Computed substitution series for a minibinder against a bacterial ACT domain-containing protein

The target is an ACT domain-containing protein from Bacteria, and the binder is an 83-residue minibinder.

Target sequence: MKKIQIAGLRQALHLSQIEILSLPGGTRALARVLDPLAESGINLEFVAFHGGPKVSPDLILGVHRNQVVATLGLLKGKTEEGRALEIRCREPAGMISLFPHGNRPAVVGDFLAAFREAEVDIWALGFSLSALSALGEESRIPRVLVALKDFFELAG

Starting binder sequence, the first baseline: NESKPFYFENKEEGEEVLKELEELLKKATPKQKKDIQKVIEKAKEFIKLIADSDGLLGVLFELSIDDDDDSLSLQITLRDVSN

Structure prediction before any mutation:
């Protein structure tokens, strides 16, 4: 079996997934939602945004479980806009990040296949410039790491 | 039953939820006790958040046990309770 060579795999545990559903104001609202988190030093382990020009998007965040209440306090705030946000959290969450993905469909396909082999649901999937990341149930993440070794090989 | 709900929108209701969680803790297995204790500490944090909201926010906790590995998970929903 040919394995895809990658530079690294990273696991983050003890996370909470925070979903902000149907974000009012679309893309313009992203800065208003995220700026208070950045100013307060909330570490976003995961961020994914899915939407289009005609769709109110969902925003998915991953933060350490110890920062959930602080994060929610900042998101809800004292404004009418913050109070109107529909927010749902799931914990405990874990994250797996693979890098680099190289914009290669085969990397994405095999990453997803590892989750399927491990029988672990993906709660959220996200891309950065170099990393492919997924959130899932924390207790299941180690199974995915084992399965990933069937598809990927660390270079070096 | 896939999840067990606990809802509160003020400090008094939150204290009642804490009592319910403490009773659940007494009946729990050793593995579940560790997880339920984390839920109790989380509930205390949300009670403070709710108290600071001047009655504008409510919190729904939904606890479930994973059939596969017996782990406890928590889903939290914040609700705007303004009149």
């Amino acid at each position: 079996m040919k394995k895809i060579q990658i530079a690294g795999l990273r696991q983050a545990l003890h996370l909470s997934q925070i979903e902000i559903l149907s974000l009012p104001g679309g893309t313009r609202a992203l800065a208003r939602v995220l700026d208070p988190l950045a100013e307060s030093g909330i570490n976003l382990e995961f961020v994914a945004f899915h939407g289009g020009p005609k769709v109110s998007p969902d925003l998915i965040l991953g933060v350490h479980r110890n920062q959930v209440v602080a994060t929610l306090g900042l998101l809800k705030g004292k404004t009418e806009e913050g109070r109107a946000l529909e927010i749902r959290c799931r914990e405990p969450a874990g994250m797996i990040s693979l890098f680099p993905h190289g914009n290669r469909p085969a990397v994405v396909g095999d990453f997803l296949a590892a989750f399927r082999e491990a029988e672990v649901d993906i709660w959220a999937l996200g891309f950065s410039l170099s990393a492919l990341s997924a959130l899932g149930e924390e207790s299941r993440i180690p199974r995915v790491l084992v399965a990933l070794k069937d598809f990927f090989e660390l270079a070096g | 039953n896939e999840s067990k709900p606990f809802y509160f929108e003020n400090k008094e209701e939150g204290e009642e939820v804490l009592k319910e969680l403490e009773e659940l803790l007494k009946k729990a297995t050793p593995k579940q006790k560790k997880d339920i204790q984390k839920v109790i500490e989380k509930a205390k944090e949300f009670i403070k958040l709710i108290a600071d909201s001047d009655g504008l926010l409510g919190v729904l906790f939904e606890l479930s046990i994973d059939d596969d590995d017996d782990s406890l998970s928590l889903q939290i929903t914040l609700r705007d309770v303004s009149n």

Structures and outcomes alike are computed: every change in binding described here is a prediction, and none has been measured.

1. The first candidate carries Lys42Arg, in the binder's second helix. In the baseline, Lys42 hydrogen-bonds to the backbone of target Arg65 and forms a salt bridge with target Glu91. In the Lys42Arg variant, the predicted bond with the target is stronger than in the baseline. Arg42 keeps both polar contacts and also packs against target Val68. The larger side chain, still positively charged, probably accounts for the gain by adding contact without giving up the charge pairing. Lys42Arg is carried forward into the new baseline.

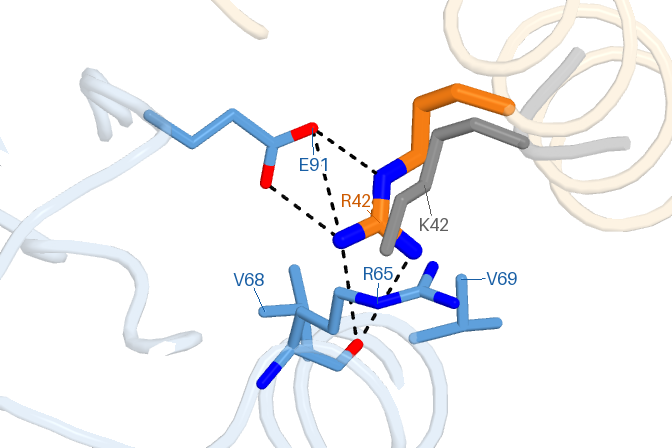
Close-up of Lys42Arg with target residues Arg65, Val68, Val69 and Glu91; the old side chain is gray, the new one orange and the target's residues blue. Here and below, any dashes link polar atoms that lie close in one sampled model; the discussion ignores those that don't recur across predictions.

2. This candidate combines Arg42Phe in the second helix with Ser73Thr in the third strand. Arg42 holds the contacts just described, while Ser73 lies only lightly against target Glu91, Pro92 and Glu137. Predicted binding of the binder after Arg42Phe and Ser73Thr is far worse than that of the baseline. Phe42 packs on Val68, Val69 and Glu91 of the target, and Thr73 packs on Glu137. A likely reason is that Phe, being uncharged, cannot replace the salt bridge to Glu91, although the pair of substitutions does not isolate it. The baseline stays as it was.

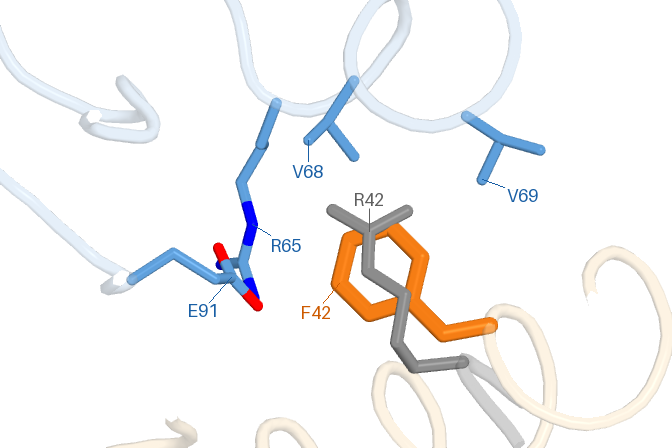
Close-up of Arg42Phe with target residues Arg65, Val68, Val69 and Glu91.

3. Three substitutions come together here: Glu45Val in the second helix, Leu56Ile in a loop and Leu72Phe in the third strand. Glu45 packs on target Val69, Leu56 packs on target Arg83, and Leu72 makes slight contact with target Pro92. The binder bearing all three is predicted to stick to the target far less well than the baseline. Val45 and Ile56 keep their predecessors' contacts, and Phe72 packs on Pro92 while its backbone hydrogen-bonds to target Glu137. Elsewhere, Phe46 no longer packs on Val69 and Asp69 loses its hydrogen bond to target Ser139. These modest shifts do not explain so large a loss, and no single substitution can be blamed. The baseline is unchanged.

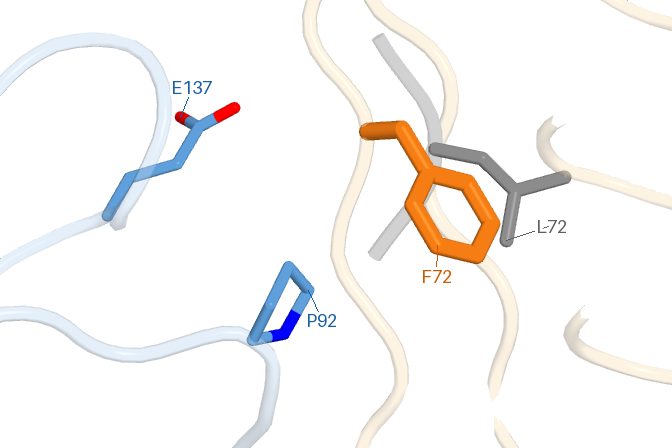
Close-up of Leu72Phe with target residues Pro92 and Glu137.

4. The next candidate has Arg42Pro in the second helix and Leu74Met in the third strand. Arg42 still bridges to Glu91, bonds to the backbone of Arg65 and packs on Val68. Leu74 packs on target Glu91 and pairs with it, backbone to backbone. Carrying Arg42Pro and Leu74Met, the binder forms a predicted interaction with the target that is far weaker than that of the baseline. The model does not place this variant reliably, so its new contacts cannot be read. Pro42 lacks the positive charge that Glu91 meets in the baseline, which may contribute, but the effect of Leu74Met is not separated. The baseline is retained.

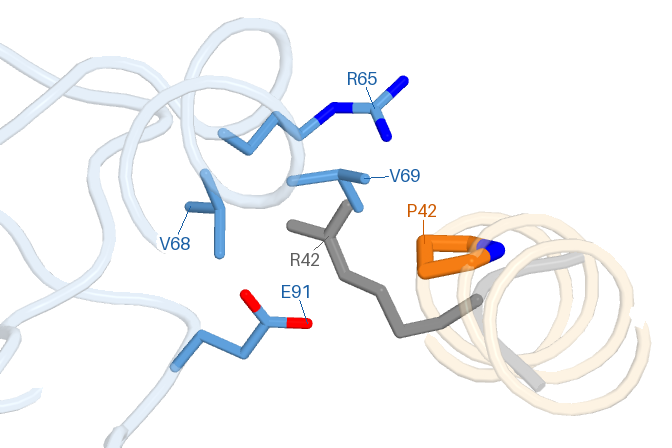
Close-up of Arg42Pro, with the variant laid onto the earlier design's pose, and target residues Arg65, Val68, Val69 and Glu91.

5. Leu49Pro, in the second helix, is paired with Asp80Glu, near the end of the third strand. Leu49 rests lightly against target Leu72 and Gly73, and Asp80 packs on target Arg83. The predicted outcome of Leu49Pro with Asp80Glu for engagement of the target is a loss. Pro49 makes only slight contact with Val69, while Glu80 still packs on Arg83. Hydrogen bonds from Asp69 and Ser71 to target Ser139 disappear. Proline is a poor fit within a helix, which may explain part of the result, though the two substitutions are not separated. The baseline stays in place.

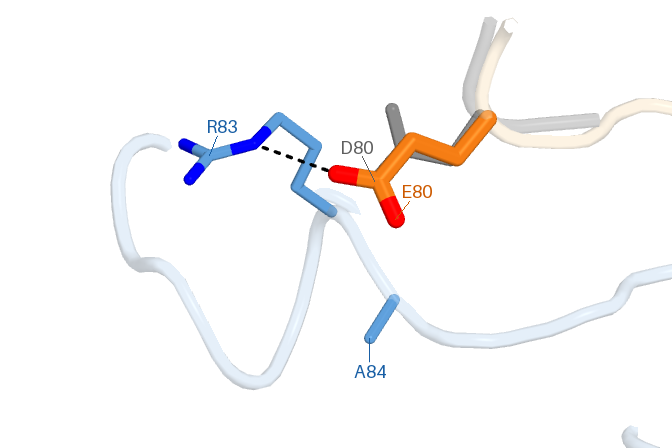
Close-up of Asp80Glu with target residues Arg83 and Ala84.

6. Leu49Gly is tested alone. In the baseline, Leu49 has its light contact with Leu72 and Gly73 of the target. Modeling suggests that, upon Leu49Gly, the binder loses much of its affinity for the target. Gly49 has no steady target contact, and Ser71 loses its hydrogen bond to Ser139, although Arg42 now packs on Arg65. The likely cause is the removal of a greasy side chain, since glycine offers nothing to fill the space. The baseline does not change.

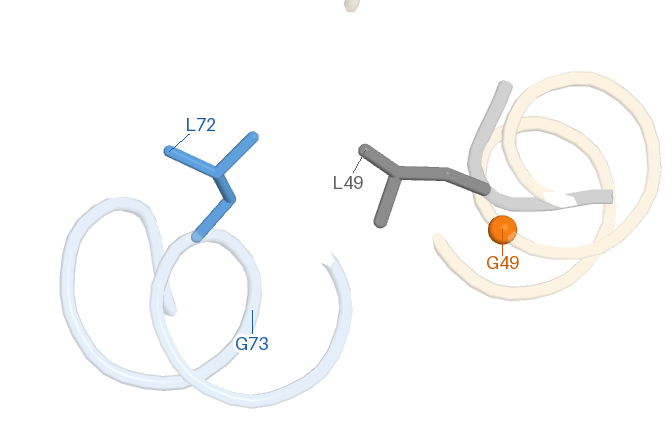
Close-up of Leu49Gly with target residues Leu72 and Gly73.

7. Two third-strand substitutions are combined: Ser73Thr and Asp80Gln. Ser73 lightly meets Glu91, Pro92 and Glu137, and Asp80 packs on Arg83. In the Ser73Thr, Asp80Gln variant, the predicted bond with the target is stronger than in the baseline. Thr73 packs on target Trp123 and hydrogen-bonds to Glu137, whereas Gln80 only grazes Arg83 and Ala84. Some contacts made by Phe46, Asp69 and Leu78 are lost. Threonine's extra methyl group, alongside its retained hydroxyl, plausibly helps at position 73, but the share due to Asp80Gln is unknown. Both substitutions enter the new baseline.

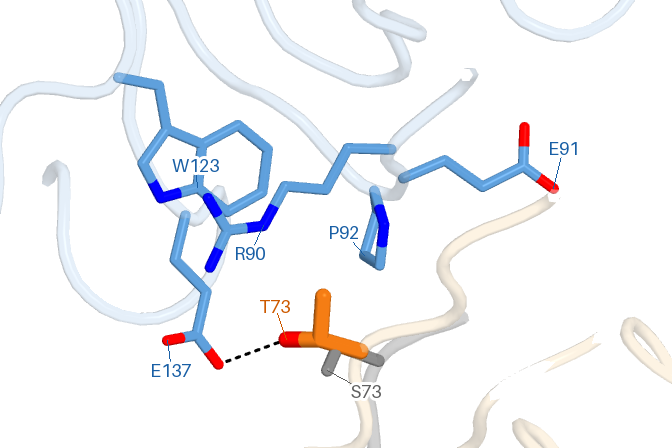
Close-up of Ser73Thr with target residues Arg90, Glu91, Pro92, Trp123 and Glu137.

8. This candidate changes two neighbors on the second helix, Phe46Leu and Leu49Ile. Phe46 packs on target Leu72, and Leu49 touches the same residue lightly. Predicted binding after Phe46Leu and Leu49Ile is worse than that of the baseline. Leu46 now has only slight contact with Leu72, and Ile49 lightly meets Val69 and Leu72. The smaller, non-aromatic side chain at position 46 may cover less of Leu72, but the pair leaves each contribution open. The baseline is kept.

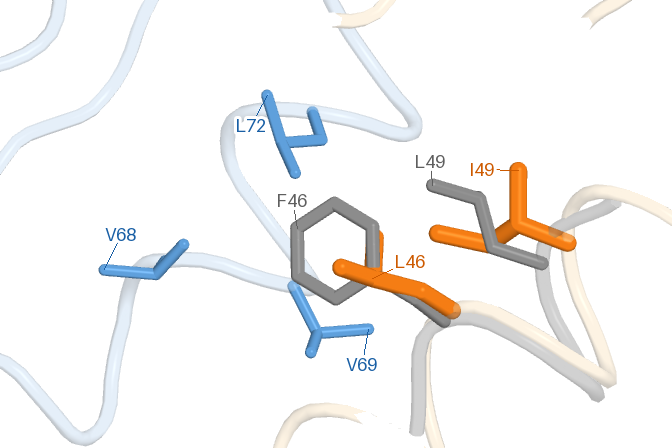
Close-up of Phe46Leu and Leu49Ile with target residues Val68, Val69 and Leu72.

9. Three substitutions are made at once: Lys4Tyr in the first strand, Leu56Glu in a loop and Gln75Glu in the third strand. Lys4 has no steady target contact, Leu56 grazes Arg83, and Gln75 packs on target Arg88. The binder bearing these three is predicted to stick to the target better than the baseline. Tyr4 remains without a steady contact. Glu56 forms a salt bridge with target Lys78, and Glu75 forms one with Arg88 while packing on Arg88 and Arg90. Negative charge facing a basic patch is the likely benefit, although the three effects are not separated. All three substitutions join the new baseline.

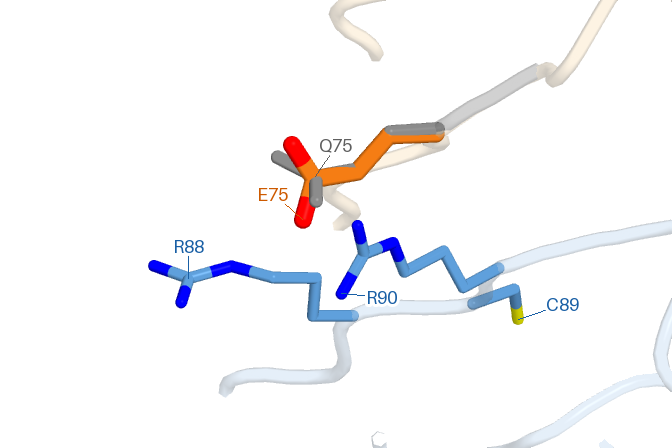
Close-up of Gln75Glu with target residues Arg88, Cys89 and Arg90.

10. Arg42Asn, in the second helix, is joined by two loop substitutions, Asp52Trp and Glu56Asp. Arg42 bridges to Glu91, bonds to the backbone of Arg65 and packs on Val68, despite the like charge of Arg65 nearby. Asp52 and Glu56 form salt bridges with target Lys76 and Lys78, respectively. Carrying Arg42Asn, Asp52Trp and Glu56Asp, the binder forms a predicted interaction with the target that is far weaker than that of the baseline. No dependable placement emerges, so new contacts cannot be described. Loss of charge at positions 42 and 52 may matter, but the combination does not show which change dominates. The baseline stands.

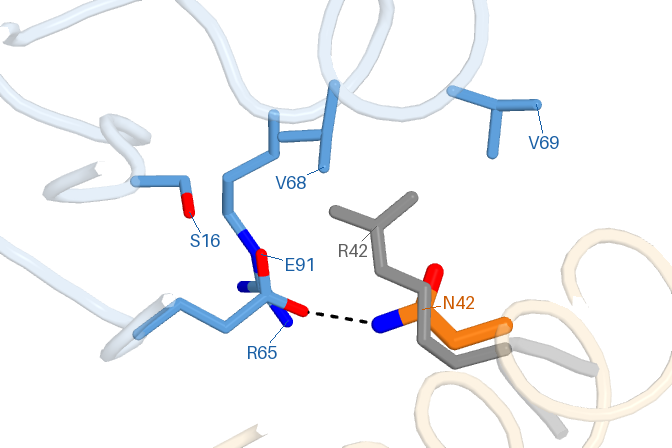
Close-up of Arg42Asn with target residues Ser16, Arg65, Val68, Val69 and Glu91.

11. Arg42Asp in the second helix is combined with Leu72Arg in the third strand. Arg42 has the same contacts as before, and Leu72 lies lightly against Pro92. The predicted outcome of Arg42Asp with Leu72Arg for engagement of the target is a large loss. Again the modeled complex is too uncertain for its contacts to be read. Asp42 would place a negative charge where the baseline's Arg meets the negative Glu91, a plausible source of repulsion, but Leu72Arg may also contribute. Neither substitution is carried forward.

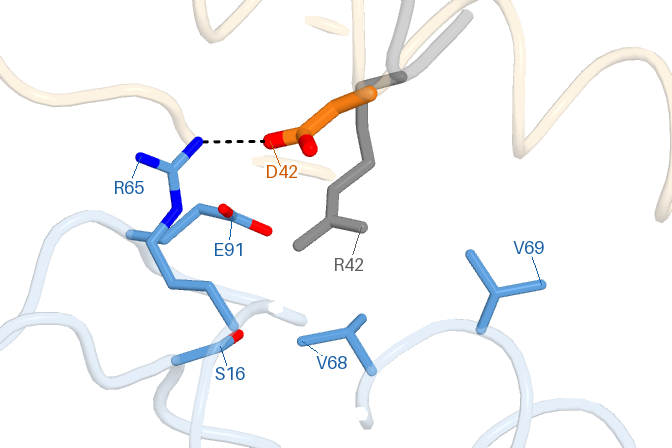
Close-up of Arg42Asp with target residues Ser16, Arg65, Val68, Val69 and Glu91.

12. Asp69Gln, in a loop, accompanies Leu78Tyr, in the third strand. Asp69 forms a salt bridge with target Arg140. Leu78 packs on target Ile87 and pairs with it through the backbone. Modeling suggests that, upon Asp69Gln and Leu78Tyr, the binder loses affinity for the target. Gln69 has no steady target contact, while Tyr78 preserves both contacts with Ile87. Leu49 no longer packs on Lys76, and Ser71 loses its hydrogen bond to Arg140. The missing negative charge at position 69 is a reasonable suspect, though not an isolated one. The baseline remains.

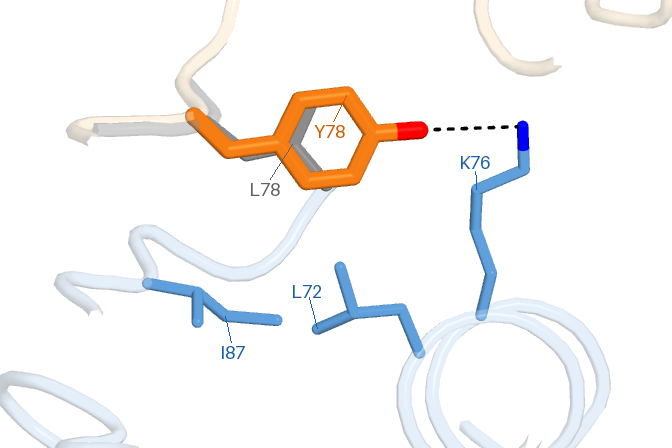
Close-up of Leu78Tyr with target residues Leu72, Lys76 and Ile87.

13. Thr77Phe is a single substitution in the third strand. Thr77 makes slight contact with Glu86, Ile87 and Arg88 of the target. In the Thr77Phe variant, the predicted bond with the target is weaker than in the baseline. Phe77 packs on Arg88, but Glu75 stops packing there, Glu56 loses its salt bridge with Lys78, and Arg79 no longer packs on Glu86. The bulky ring may displace neighboring contacts worth more than the one it gains. Thr77 is retained.

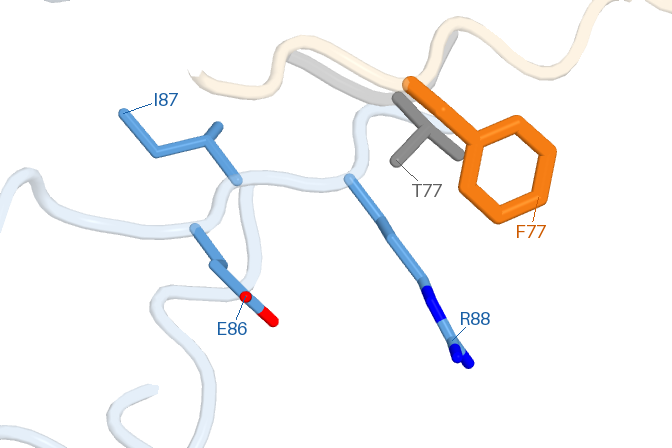
Close-up of Thr77Phe with target residues Glu86, Ile87 and Arg88.

14. Leu74Lys and Gln80His both lie in the third strand. Leu74 packs on Glu91 and pairs with its backbone; Gln80 hydrogen-bonds to the backbone of target Ala84. Predicted binding after Leu74Lys and Gln80His is worse than that of the baseline. Lys74 keeps the contacts of Leu74 and adds a salt bridge with Glu91, while His80 packs on Arg83 instead of bonding to Ala84. Arg42 also stops packing on Val68. One possibility is that Lys74 competes with Arg42 for the same negative charge, but the contacts do not settle the matter. The baseline is unchanged.

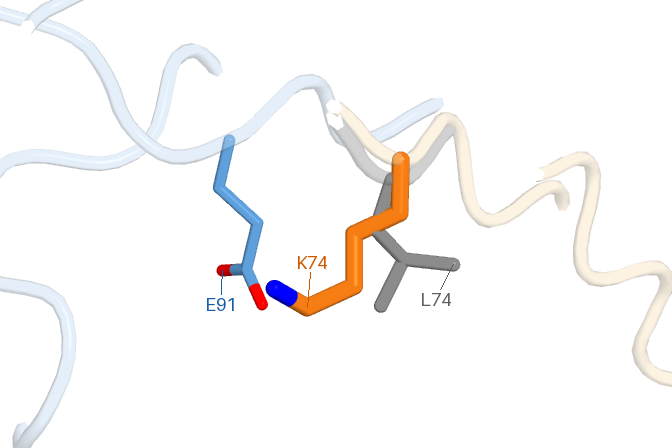
Close-up of Leu74Lys with target residue Glu91.

15. Glu56Arg, in a loop, is tested alone. Glu56 forms a salt bridge with Lys78. The binder bearing Glu56Arg is predicted to stick to the target about as well as the baseline. Arg56 has no steady target contact, and the salt bridge between Glu75 and Arg88 is also absent. Gln80, however, now packs on Arg83 and Ala84. Reversing the charge at little predicted cost suggests that the bridge to Lys78 contributes little overall. With no gain, Glu56 stays in the baseline.

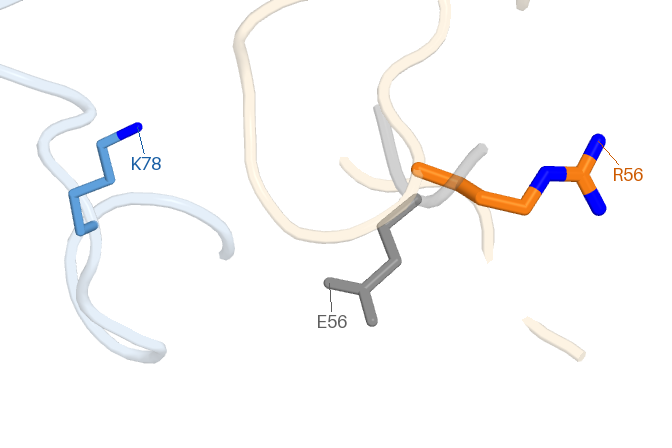
Close-up of Glu56Arg with target residue Lys78.

16. Ile76Pro is a single substitution in the middle of the third strand. Ile76 pairs with target Cys89, backbone to backbone. Carrying Ile76Pro, the binder forms a predicted interaction with the target that is far weaker than that of the baseline. Pro76 is still modeled with the backbone bond and even packs on Cys89, but nearby contacts from Ser71, Thr73 and Glu75 are lost. Proline's rigid ring generally suits a strand poorly, a plausible reason that the local contacts alone do not prove. Ile76 is kept.

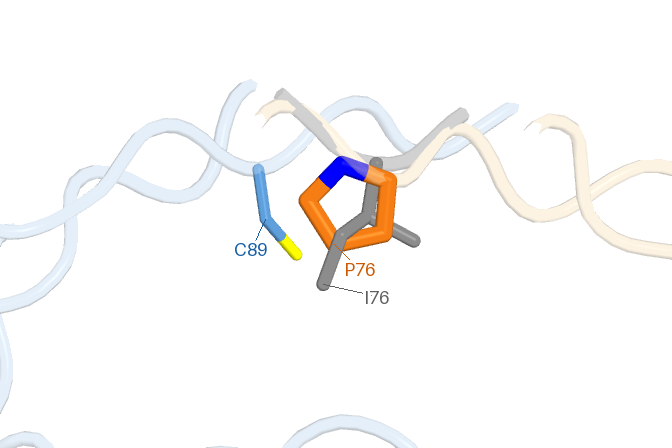
Close-up of Ile76Pro with target residue Cys89.

17. Arg42Thr in the second helix is paired with Leu78Ala in the third strand. Arg42 provides its salt bridge to Glu91, its bond to the backbone of Arg65 and its packing on Val68; Leu78 packs on Ile87 and pairs with its backbone. The predicted outcome of Arg42Thr with Leu78Ala for engagement of the target is a large loss. Thr42 only grazes Val69 and Glu91, and Ala78 keeps the backbone bond without the packing. Both side chains are smaller, and position 42 loses its charge, so either change could contribute. The baseline remains in force.

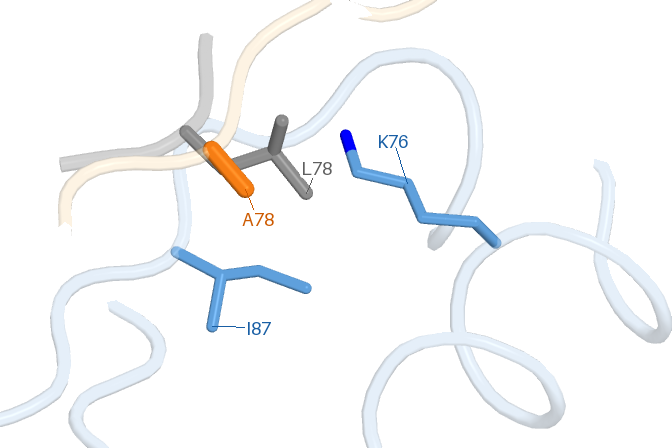
Close-up of Leu78Ala with target residues Lys76 and Ile87.

18. Lys38Tyr and Phe46Ile both lie on the second helix. Lys38 sits near the like-charged Arg65, and Phe46 packs on Leu72. Modeling suggests that, upon Lys38Tyr and Phe46Ile, the binder roughly retains its affinity for the target. Tyr38 hydrogen-bonds to and packs on both Arg65 and Glu91, while Ile46 touches Leu72 only lightly. The new tyrosine contacts may offset the smaller side chain at position 46, but the pair cannot confirm this. Neither substitution is adopted.

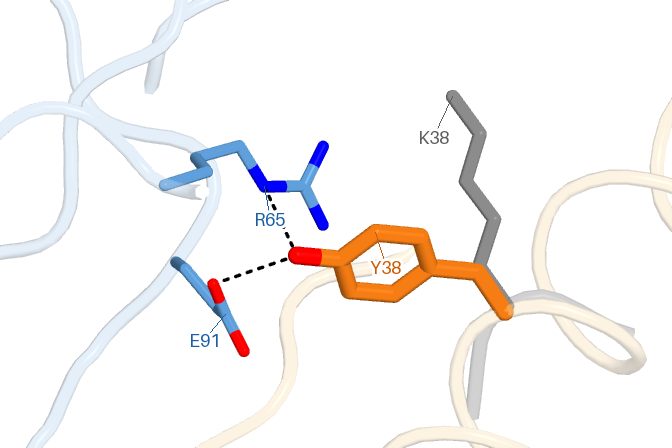
Close-up of Lys38Tyr with target residues Arg65 and Glu91.

The overall best design is therefore the baseline set by the ninth candidate. It carries Lys4Tyr, Lys42Arg, Leu56Glu, Ser73Thr, Gln75Glu and Asp80Gln, and its predicted binding is far better than that of the starting design.

Final binder sequence: NESYPFYFENKEEGEEVLKELEELLKKATPKQKKDIQKVIERAKEFIKLIADSDGELGVLFELSIDDDDDSLTLEITLRQVSN

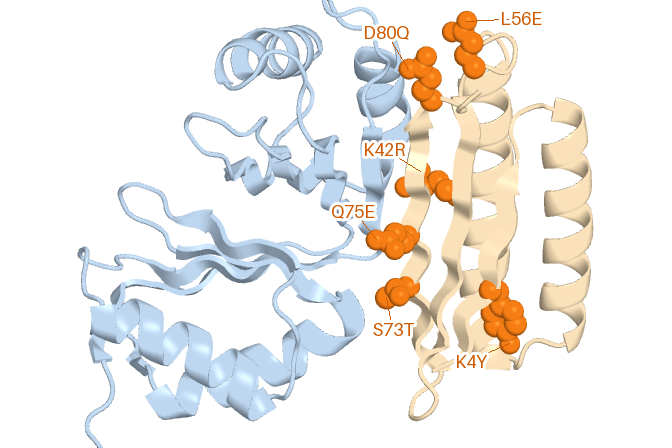
The whole final complex, with the target pale blue, the binder pale orange and the side chains that differ from the start shown as orange spheres.

What this target wants from a binder, as far as the predictions show, is a helix and a strand working together. On the helix, they favor Arg at position 42, where a long, positively charged side chain reaches Glu91, the backbone of Arg65 and Val68. Lys is weaker there, and Phe, Pro, Asn, Asp and Thr all accompany large losses, though always alongside another substitution. Position 49 favors Leu: Gly alone is costly, and Pro and Ile each appear in weaker pairs. Phe46 suits Leu72, but the evidence for needing an aromatic ring is mixed.

On the third strand, backbone pairing at positions 74, 76 and 78 meets Glu91, Cys89 and Ile87. The predictions favor keeping Ile76 and avoiding proline there. Leu74 and Leu78 are sensible defaults, tested only in combinations. Thr73 and Glu75 belong to improved combinations, with Glu75 placing negative charge against Arg88. Thr77 is better left small than replaced by Phe.

In the loops, Asp69 offers a charge partner for Arg140, and losing it coincides with weaker predicted binding. Position 56 appears tolerant, since Glu and Arg perform about equally. The broader advice is to match charge to the target's basic residues and Glu91, keep greasy side chains near Leu72, and avoid bulk or proline that could disturb the strand. A new contact alone does not ensure a predicted gain.